A nanobody against a VapC family toxin

The starting design is a nanobody that rests all three CDR loops against a mostly helical patch on its target, an alphaproteobacterial VapC family toxin from a type II toxin-antitoxin system. Nothing here was made or assayed; every structure and binding effect is a prediction.

The target sequence is MMKAPLKGYLLDTVVLVWFINDDPKLSPTVARLIQNTDARVWVSAASAYELSFKYAKGLLPEAEPLVERFKQVKFVYQFEELAISTRAARLAATFERDNTTADPLRNMIAAQAMTEGLVLITVDDCEDLLGLEYLMVGQ

The starting nanobody is EVQLVESGGGLVQAGESLRLSCAASGSLSDAEMVGWYRQPPGKQREGVAAIYEGLGPQYAESVKGRFAISKANAKNTVYLQMNSLRPEDTAVYYCKVYVDGTSYWGQGTQVTVSS

Computed backbone of the complex, before any changes:
Amino acid sequence: MMKAPLKGYLLDTVVLVWFINDDPKLSPTVARLIQNTDARVWVSAASAYELSFKYAKGLLPEAEPLVERFKQVKFVYQFEELAISTRAARLAATFERDNTTADPLRNMIAAQAMTEGLVLITVDDCEDLLGLEYLMVGQ
Amino acid sequence: EVQLVESGGGLVQAGESLRLSCAASGSLSDAEMVGWYRQPPGKQREGVAAIYEGLGPQYAESVKGRFAISKANAKNTVYLQMNSLRPEDTAVYYCKVYVDGTSYWGQGTQVTVSS
């Protein structure tokens, strides 16, 4: 059997937070996908930075498990960490999206999915990002 | 600064082909991205095809198999071959190049596909 380019799923930051906190905005179908897939599930270094930054400022207390107990969360859910390559960073810089393109961390995560061949699970409509495979969630 | 001039648009019948050209005033060898976007009547601009450094050509689902983007570095030109055209492909087509940290856009060329 040819190993597909299914190197797994990459969670955007919002989806990761919803999943860890069992937030009903993440449908049970998607939550079960993340929890039970045989595919790898990745968490970006960009998410780790954003969550640590916001949590330290008191702007996102629900990030506590991901900041204070990430090693435990990673073990329980078998999440893998995804570093940001120079290639992904340079690609992210080429995106010219609407007002959401002012969020470089979201662009970075999308570019990581593109360069690594991952399926992005995201709250964003990414129709403008040609070559990105994604699953839009949260409405 | 890079100037982009699109050409090759026009009025064609459904099922016909057109080839768009985007001539750049500077080198495209180091461009991180070249691409084609379009703005259908009364709609927002949407991506059609792009070549990203290190990824090769990428296409909107609606044009896969019918359109082909290419870049001729020796001519500083980006092309869009559009085959099997449909009325819904009617739009102003824009070339975009991202190089040296800056996005450059052409002025657009009209493509009209009649049924």

Numbering runs sequentially along each chain, without an antibody scheme. In CDR1, Glu32 forms a salt bridge with target Arg90 and Met33 lies against target Thr94. In CDR2, Glu53 also pairs with Arg90, and the Gly54 backbone hydrogen-bonds to target Arg87. Binder Tyr52 covers target Leu91 and Met114, binder Leu55 shares Met114, and binder Gln58 meets the target loop at Leu130 and Gly131. In CDR3, Tyr98 sits over target Ala93 and Thr94, while Lys96 and Ser103 engage target Glu96. Each round makes swaps in the baseline, the best design so far.

The first round changes glycine 54 to alanine and is predicted to be advantageous. The backbone hydrogen bond to target Arg87 survives, and neighbouring Leu55 now reaches target Leu91 and Thr115. The methyl group may steady the loop against the helices. Ala54 enters the baseline.

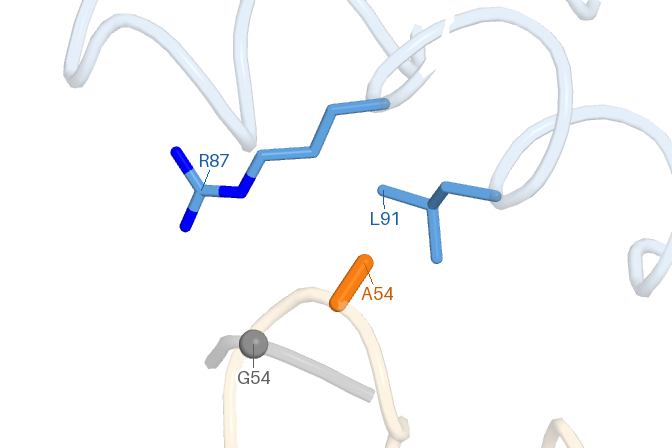
Glycine 54 to alanine near target Arg87 and Leu91, with the old side chain gray, the new one orange and target residues blue. Here and below, any dashes link polar atoms that lie close in one sampled model; the text goes by what most predictions agree on, which may be fewer bonds.

Next comes leucine 55 to phenylalanine, which is predicted to be damaging. The ring keeps target Met114 and Thr115 but gives up Leu91, and binder Tyr52 loses Met114. It is probably too bulky here, and Leu55 stays.

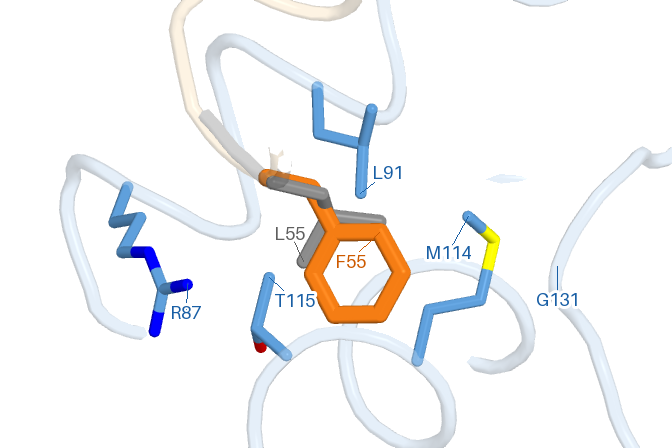
Leucine 55 to phenylalanine among target Leu91, Met114 and Thr115.

Tyrosine 59 to arginine with tyrosine 98 to phenylalanine is predicted to be tolerated, with no real change. Position 59 only grazes target Leu130 either way. Phe98 loses the hydrogen bond to the target's Ala93 backbone but still covers Ala93 and Thr94, suggesting the hydroxyl is dispensable. Neither swap is kept.

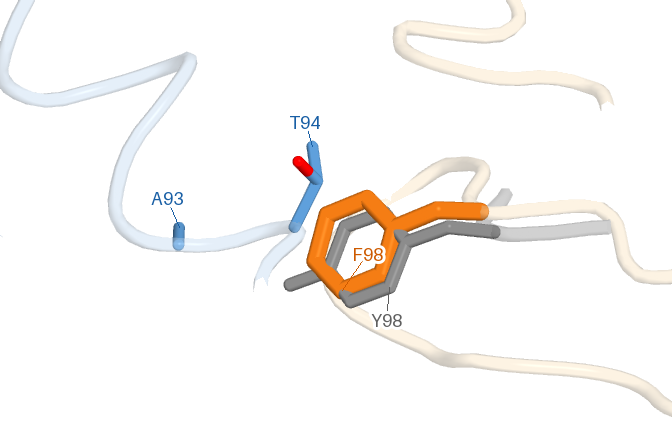
Tyrosine 98 to phenylalanine over target Ala93 and Thr94.

Pairing glutamate 32 to aspartate with tyrosine 98 to phenylalanine gives a change predicted to be advantageous. Asp32 holds the salt bridge to target Arg90 on a shorter, less flexible side chain. Phe98 again keeps the ring contacts without the hydrogen bond, and Tyr52 slips off target Met114. The credit cannot be divided from this round, and both swaps go forward.

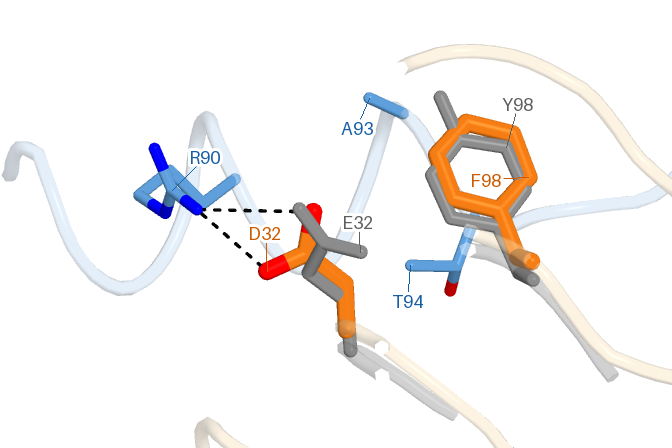
Glutamate 32 to aspartate and tyrosine 98 to phenylalanine, with target Arg90, Ala93 and Thr94.

Phenylalanine 98 to tyrosine, together with serine 103 to threonine, is predicted to be damaging. The restored hydroxyl does not recover its hydrogen bond. Thr103 presses closer to target Glu96 and framework Trp105 hydrogen-bonds to it, but binder Lys96 loses its salt bridge there, which may outweigh those gains. The baseline stands.

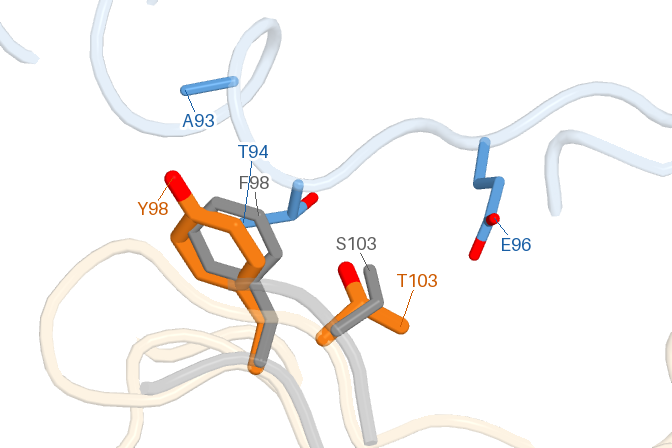
Phenylalanine 98 to tyrosine and serine 103 to threonine, by target Ala93, Thr94 and Glu96.

Methionine 33 to leucine and leucine 55 to isoleucine are predicted to be tolerated together, leaving things about level. Leu33 touches target Thr94 as methionine did. Ile55 keeps target Met114 and Thr115 but drops Leu91, while Tyr52 picks up target Met114 and Leu130. The pair is not retained.

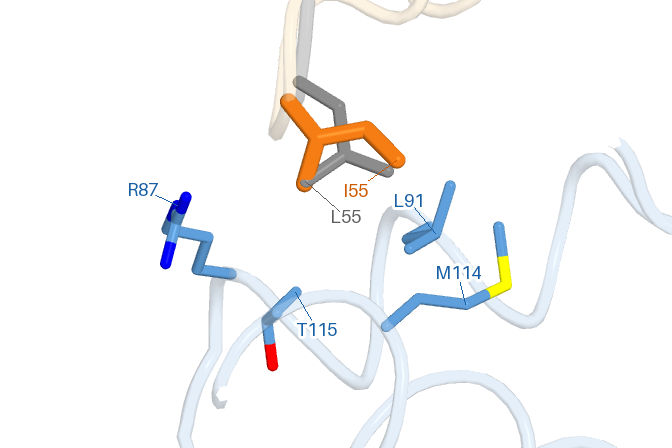
Leucine 55 to isoleucine beside target Leu91, Met114 and Thr115.

For leucine 55 to valine, the predicted effect is advantageous. Valine also keeps target Met114 and Thr115 and lets go of Leu91, so the contacts alone do not explain the gain. Given the phenylalanine result, a compact side chain may simply fit more comfortably. Val55 joins the baseline.

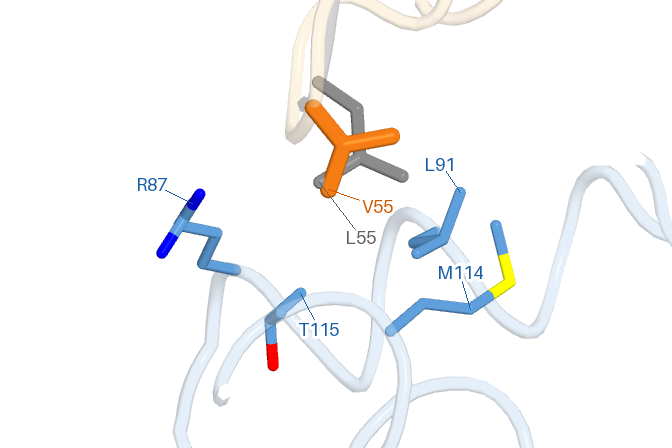
Leucine 55 to valine beside target Leu91, Met114 and Thr115.

Alanine 50 to isoleucine with phenylalanine 98 to isoleucine is predicted to be severely damaging. Ala50 had only brushed target Leu130, and Phe98 had covered target Ala93 and Thr94. The variant cannot be placed reliably on the target, so either added bulk or the lost ring could be responsible. Both swaps are dropped.

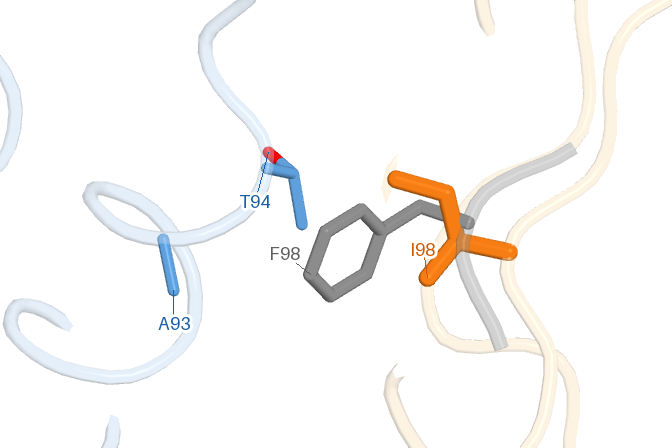
Phenylalanine 98 to isoleucine, with target Ala93 and Thr94.

Changing alanine 54 to isoleucine is predicted to be very damaging. Isoleucine lies against target Arg87 and Leu91, but the backbone hydrogen bond to Arg87 disappears. The branched side chain probably holds the loop away from the helix, and Ala54 remains.

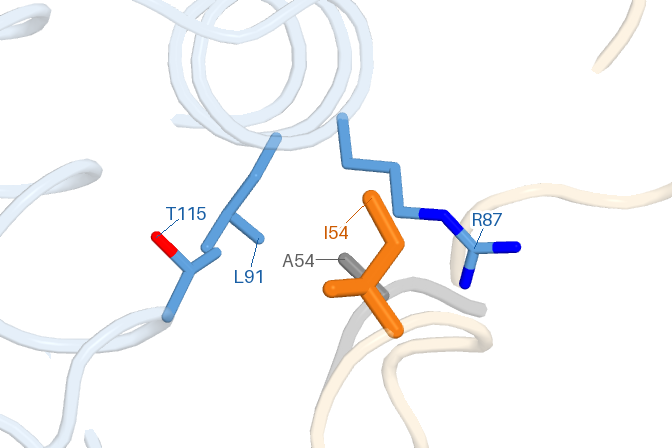
Alanine 54 to isoleucine near target Arg87, Leu91 and Thr115.

With tyrosine 52 to leucine, the prediction is a damaging change. Leucine still meets target Leu91, and binder Lys96 adds contact with target Glu96, so no lost contact accounts for it. The broad ring may fill the space better, and it stays.

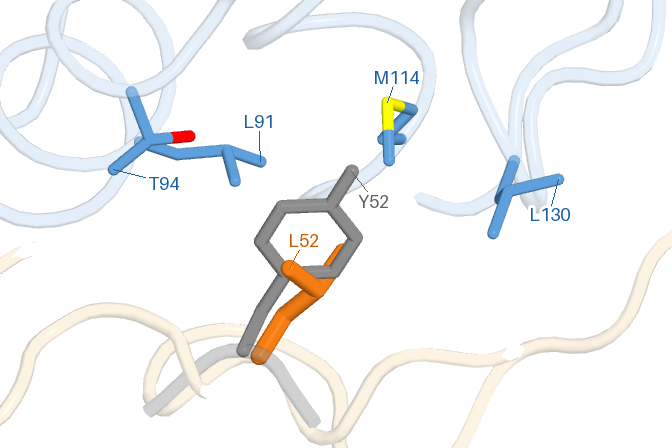
Tyrosine 52 to leucine among target Leu91, Thr94, Met114 and Leu130.

Alanine 54 to asparagine plus lysine 96 to aspartate is predicted to be highly damaging. No trustworthy complex emerges. Binder Lys96 had hydrogen-bonded to the target's Thr94 backbone and paired with target Glu96, where aspartate would bring a like charge. Asn54 might also crowd target Arg87 and Leu91. Neither is kept.

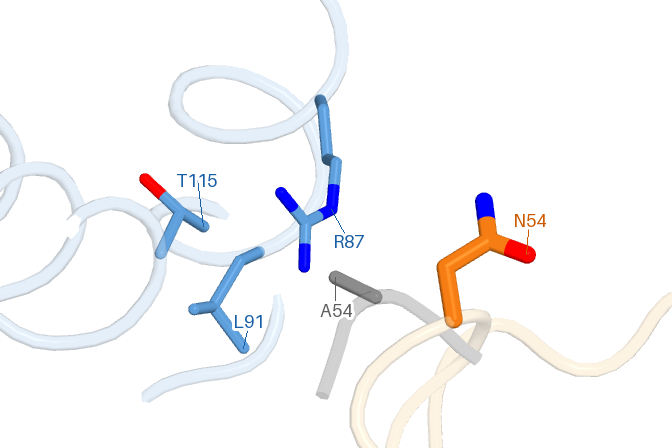
Alanine 54 to asparagine, laid onto the earlier design's pose, near target Arg87, Leu91 and Thr115.

Aspartate 32 to arginine and phenylalanine 98 to methionine are together predicted to be strongly damaging. Arg32 puts a positive charge beside target Arg90, although binder Glu53 now pairs with that residue. Met98 shifts from target Ala93 toward Glu96, and both Met33 and Lys96 lose their hold on target Thr94. Repulsion and the missing ring may both contribute, and the baseline is unchanged.

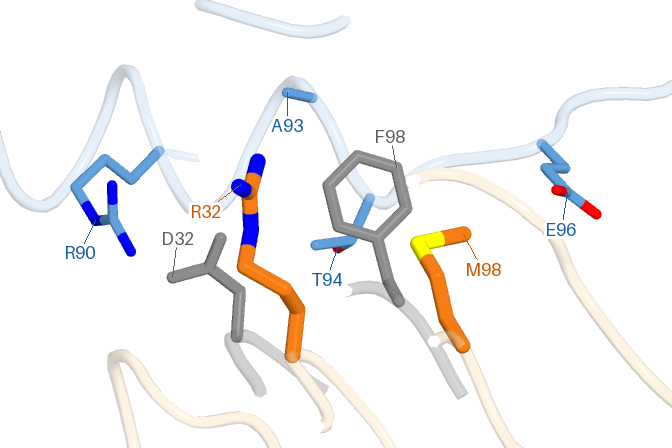
Aspartate 32 to arginine and phenylalanine 98 to methionine, with target Arg90, Ala93, Thr94 and Glu96.

The round combining alanine 50 to leucine with phenylalanine 98 to leucine is predicted to be severely damaging. As with the isoleucines, there is no dependable binding geometry. Crowding near target Leu130 and losing the ring over target Ala93 and Thr94 remain inseparable explanations. Ala50 and Phe98 stay.

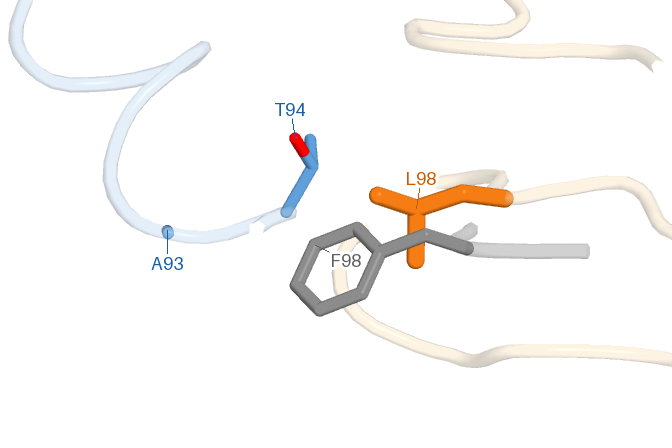
Phenylalanine 98 to leucine, with target Ala93 and Thr94.

Alanine 54 to tyrosine with lysine 96 to arginine is predicted to be damaging. Arg96 preserves the lysine's bonds to target Thr94 and Glu96. Tyr54 spreads over target Arg87, Arg90 and Leu91 and hydrogen-bonds to Arg90, yet forfeits the backbone bond to Arg87, as isoleucine did. That loss is a plausible cause, and the pair is set aside.

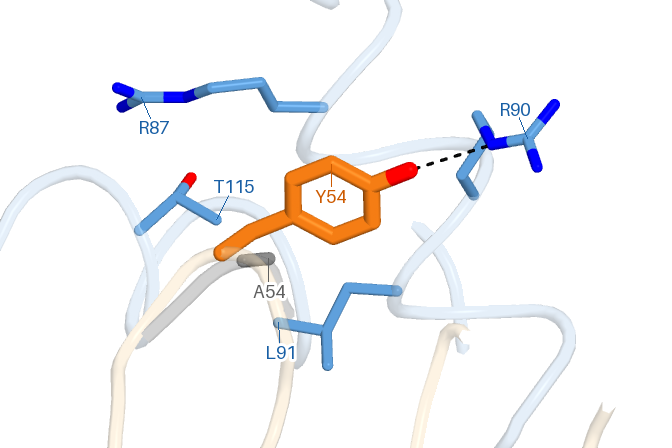
Alanine 54 to tyrosine among target Arg87, Arg90, Leu91 and Thr115.

Methionine 33 to glutamate with tyrosine 59 to serine is predicted to be advantageous. Glu33 still rests on target Thr94, Ser59 remains at the fringe of target Leu130, and Val55 gains target Leu91. Extra negative charge may suit this arginine-bearing surface, though no new salt bridge appears. Both swaps enter the baseline.

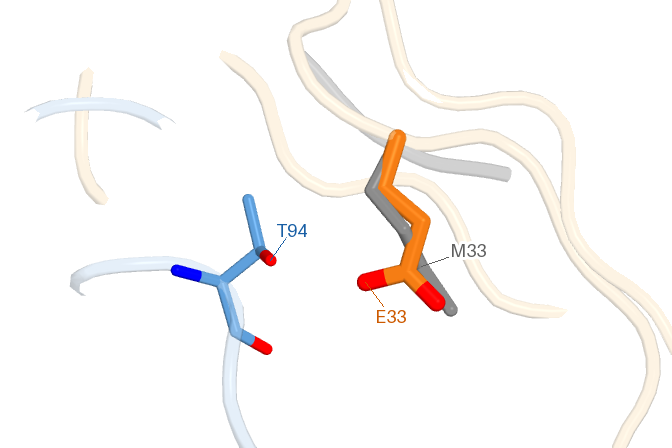
Methionine 33 to glutamate beside target Thr94.

Taking aspartate 32 to glutamate on its own is predicted to be damaging. Both acids lie against target Arg90 and form the salt bridge, so the preference is subtler than charge. Aspartate may hold the pairing with less freedom to move, and it is retained.

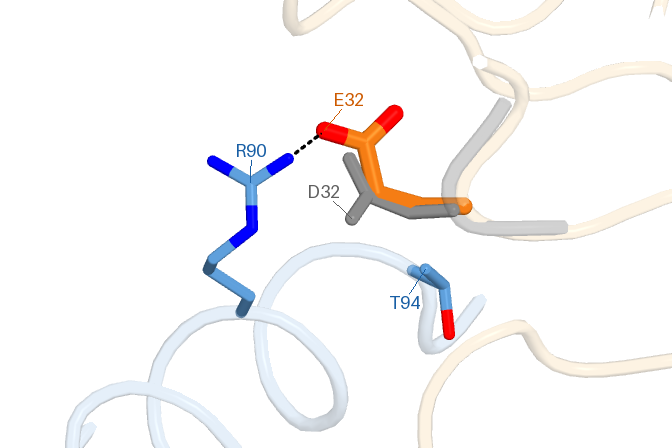
Aspartate 32 to glutamate near target Arg90 and Thr94.

When aspartate 32 to glutamate is joined by glutamate 33 to methionine, the result is predicted to be very damaging. Contacts with target Arg90 and Thr94 persist, but Val55 loses target Leu91. The drop is larger than with Glu32 alone, which suggests that Glu33 helps in its own right. The baseline holds.

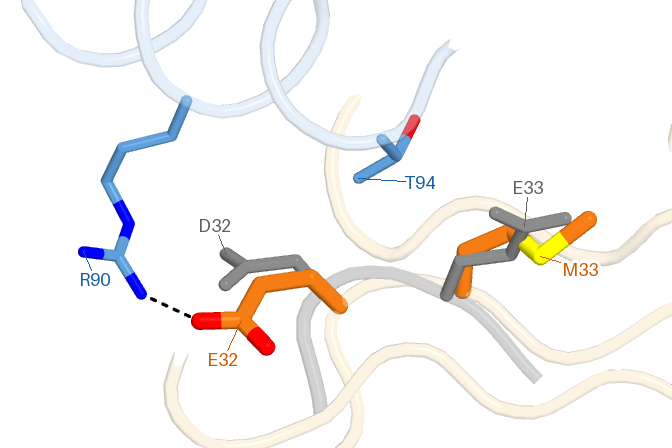
Aspartate 32 to glutamate and glutamate 33 to methionine, near target Arg90 and Thr94.

Glutamine 58 to proline is predicted to be strongly damaging. Proline still touches target Leu130 and Gly131, but Val55 comes off target Leu91. Its constrained backbone and missing amide hydrogen may distort CDR2, so Gln58 stays.

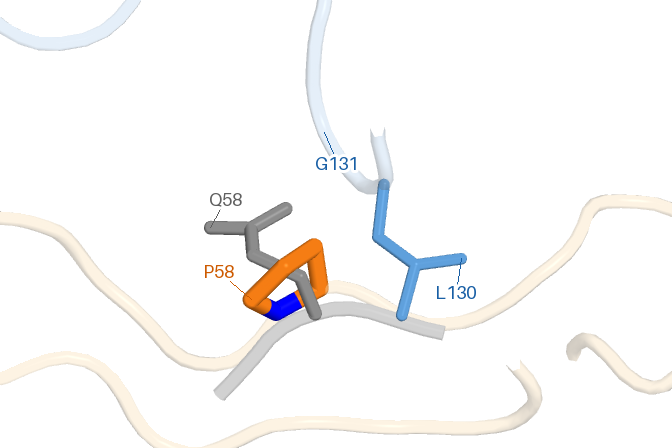
Glutamine 58 to proline against target Leu130 and Gly131.

The best design overall carries Asp32, Glu33, Ala54, Val55, Ser59 and Phe98. It is predicted to bind far better than the start, with a confidently modelled interface in which framework Tyr37 and Trp105 also contact target Glu96.

Its sequence is EVQLVESGGGLVQAGESLRLSCAASGSLSDADEVGWYRQPPGKQREGVAAIYEAVGPQSAESVKGRFAISKANAKNTVYLQMNSLRPEDTAVYYCKVFVDGTSYWGQGTQVTVSS

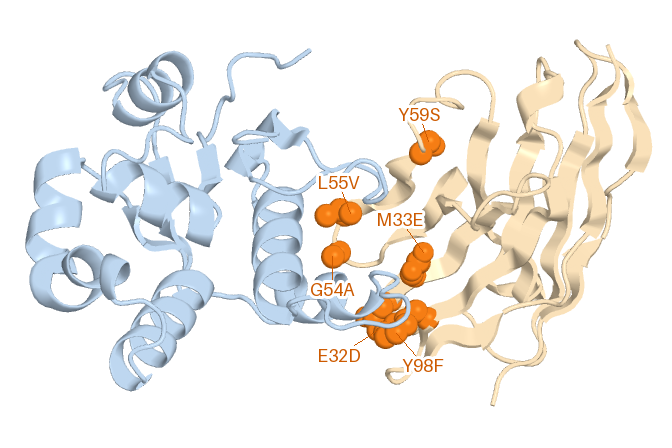
The final complex, target pale blue and binder pale orange, with side chains that differ from the start as orange spheres.

For this target, the predictions favor complementary charges around a closely fitted nonpolar centre. Target Arg90 wants an acid at binder position 32, preferably aspartate, and glutamate is favored over methionine at 33, beside target Thr94. Target Glu96 is met by a positive side chain at binder position 96, which also bonds to the Thr94 backbone. Over target Leu91, Met114 and Thr115, the preference is for tyrosine at 52, alanine at 54 to preserve the backbone bond to target Arg87, and compact valine at 55. An aromatic ring at 98 suits target Ala93 and Thr94, and glutamine at 58 suits the Leu130 loop. The predictions argue against bulk at 54 or 55 and proline at 58. On the evidence of paired swaps only, they also disfavor reversed charges at 32 or 96, larger residues at 50 and removing the ring at 98.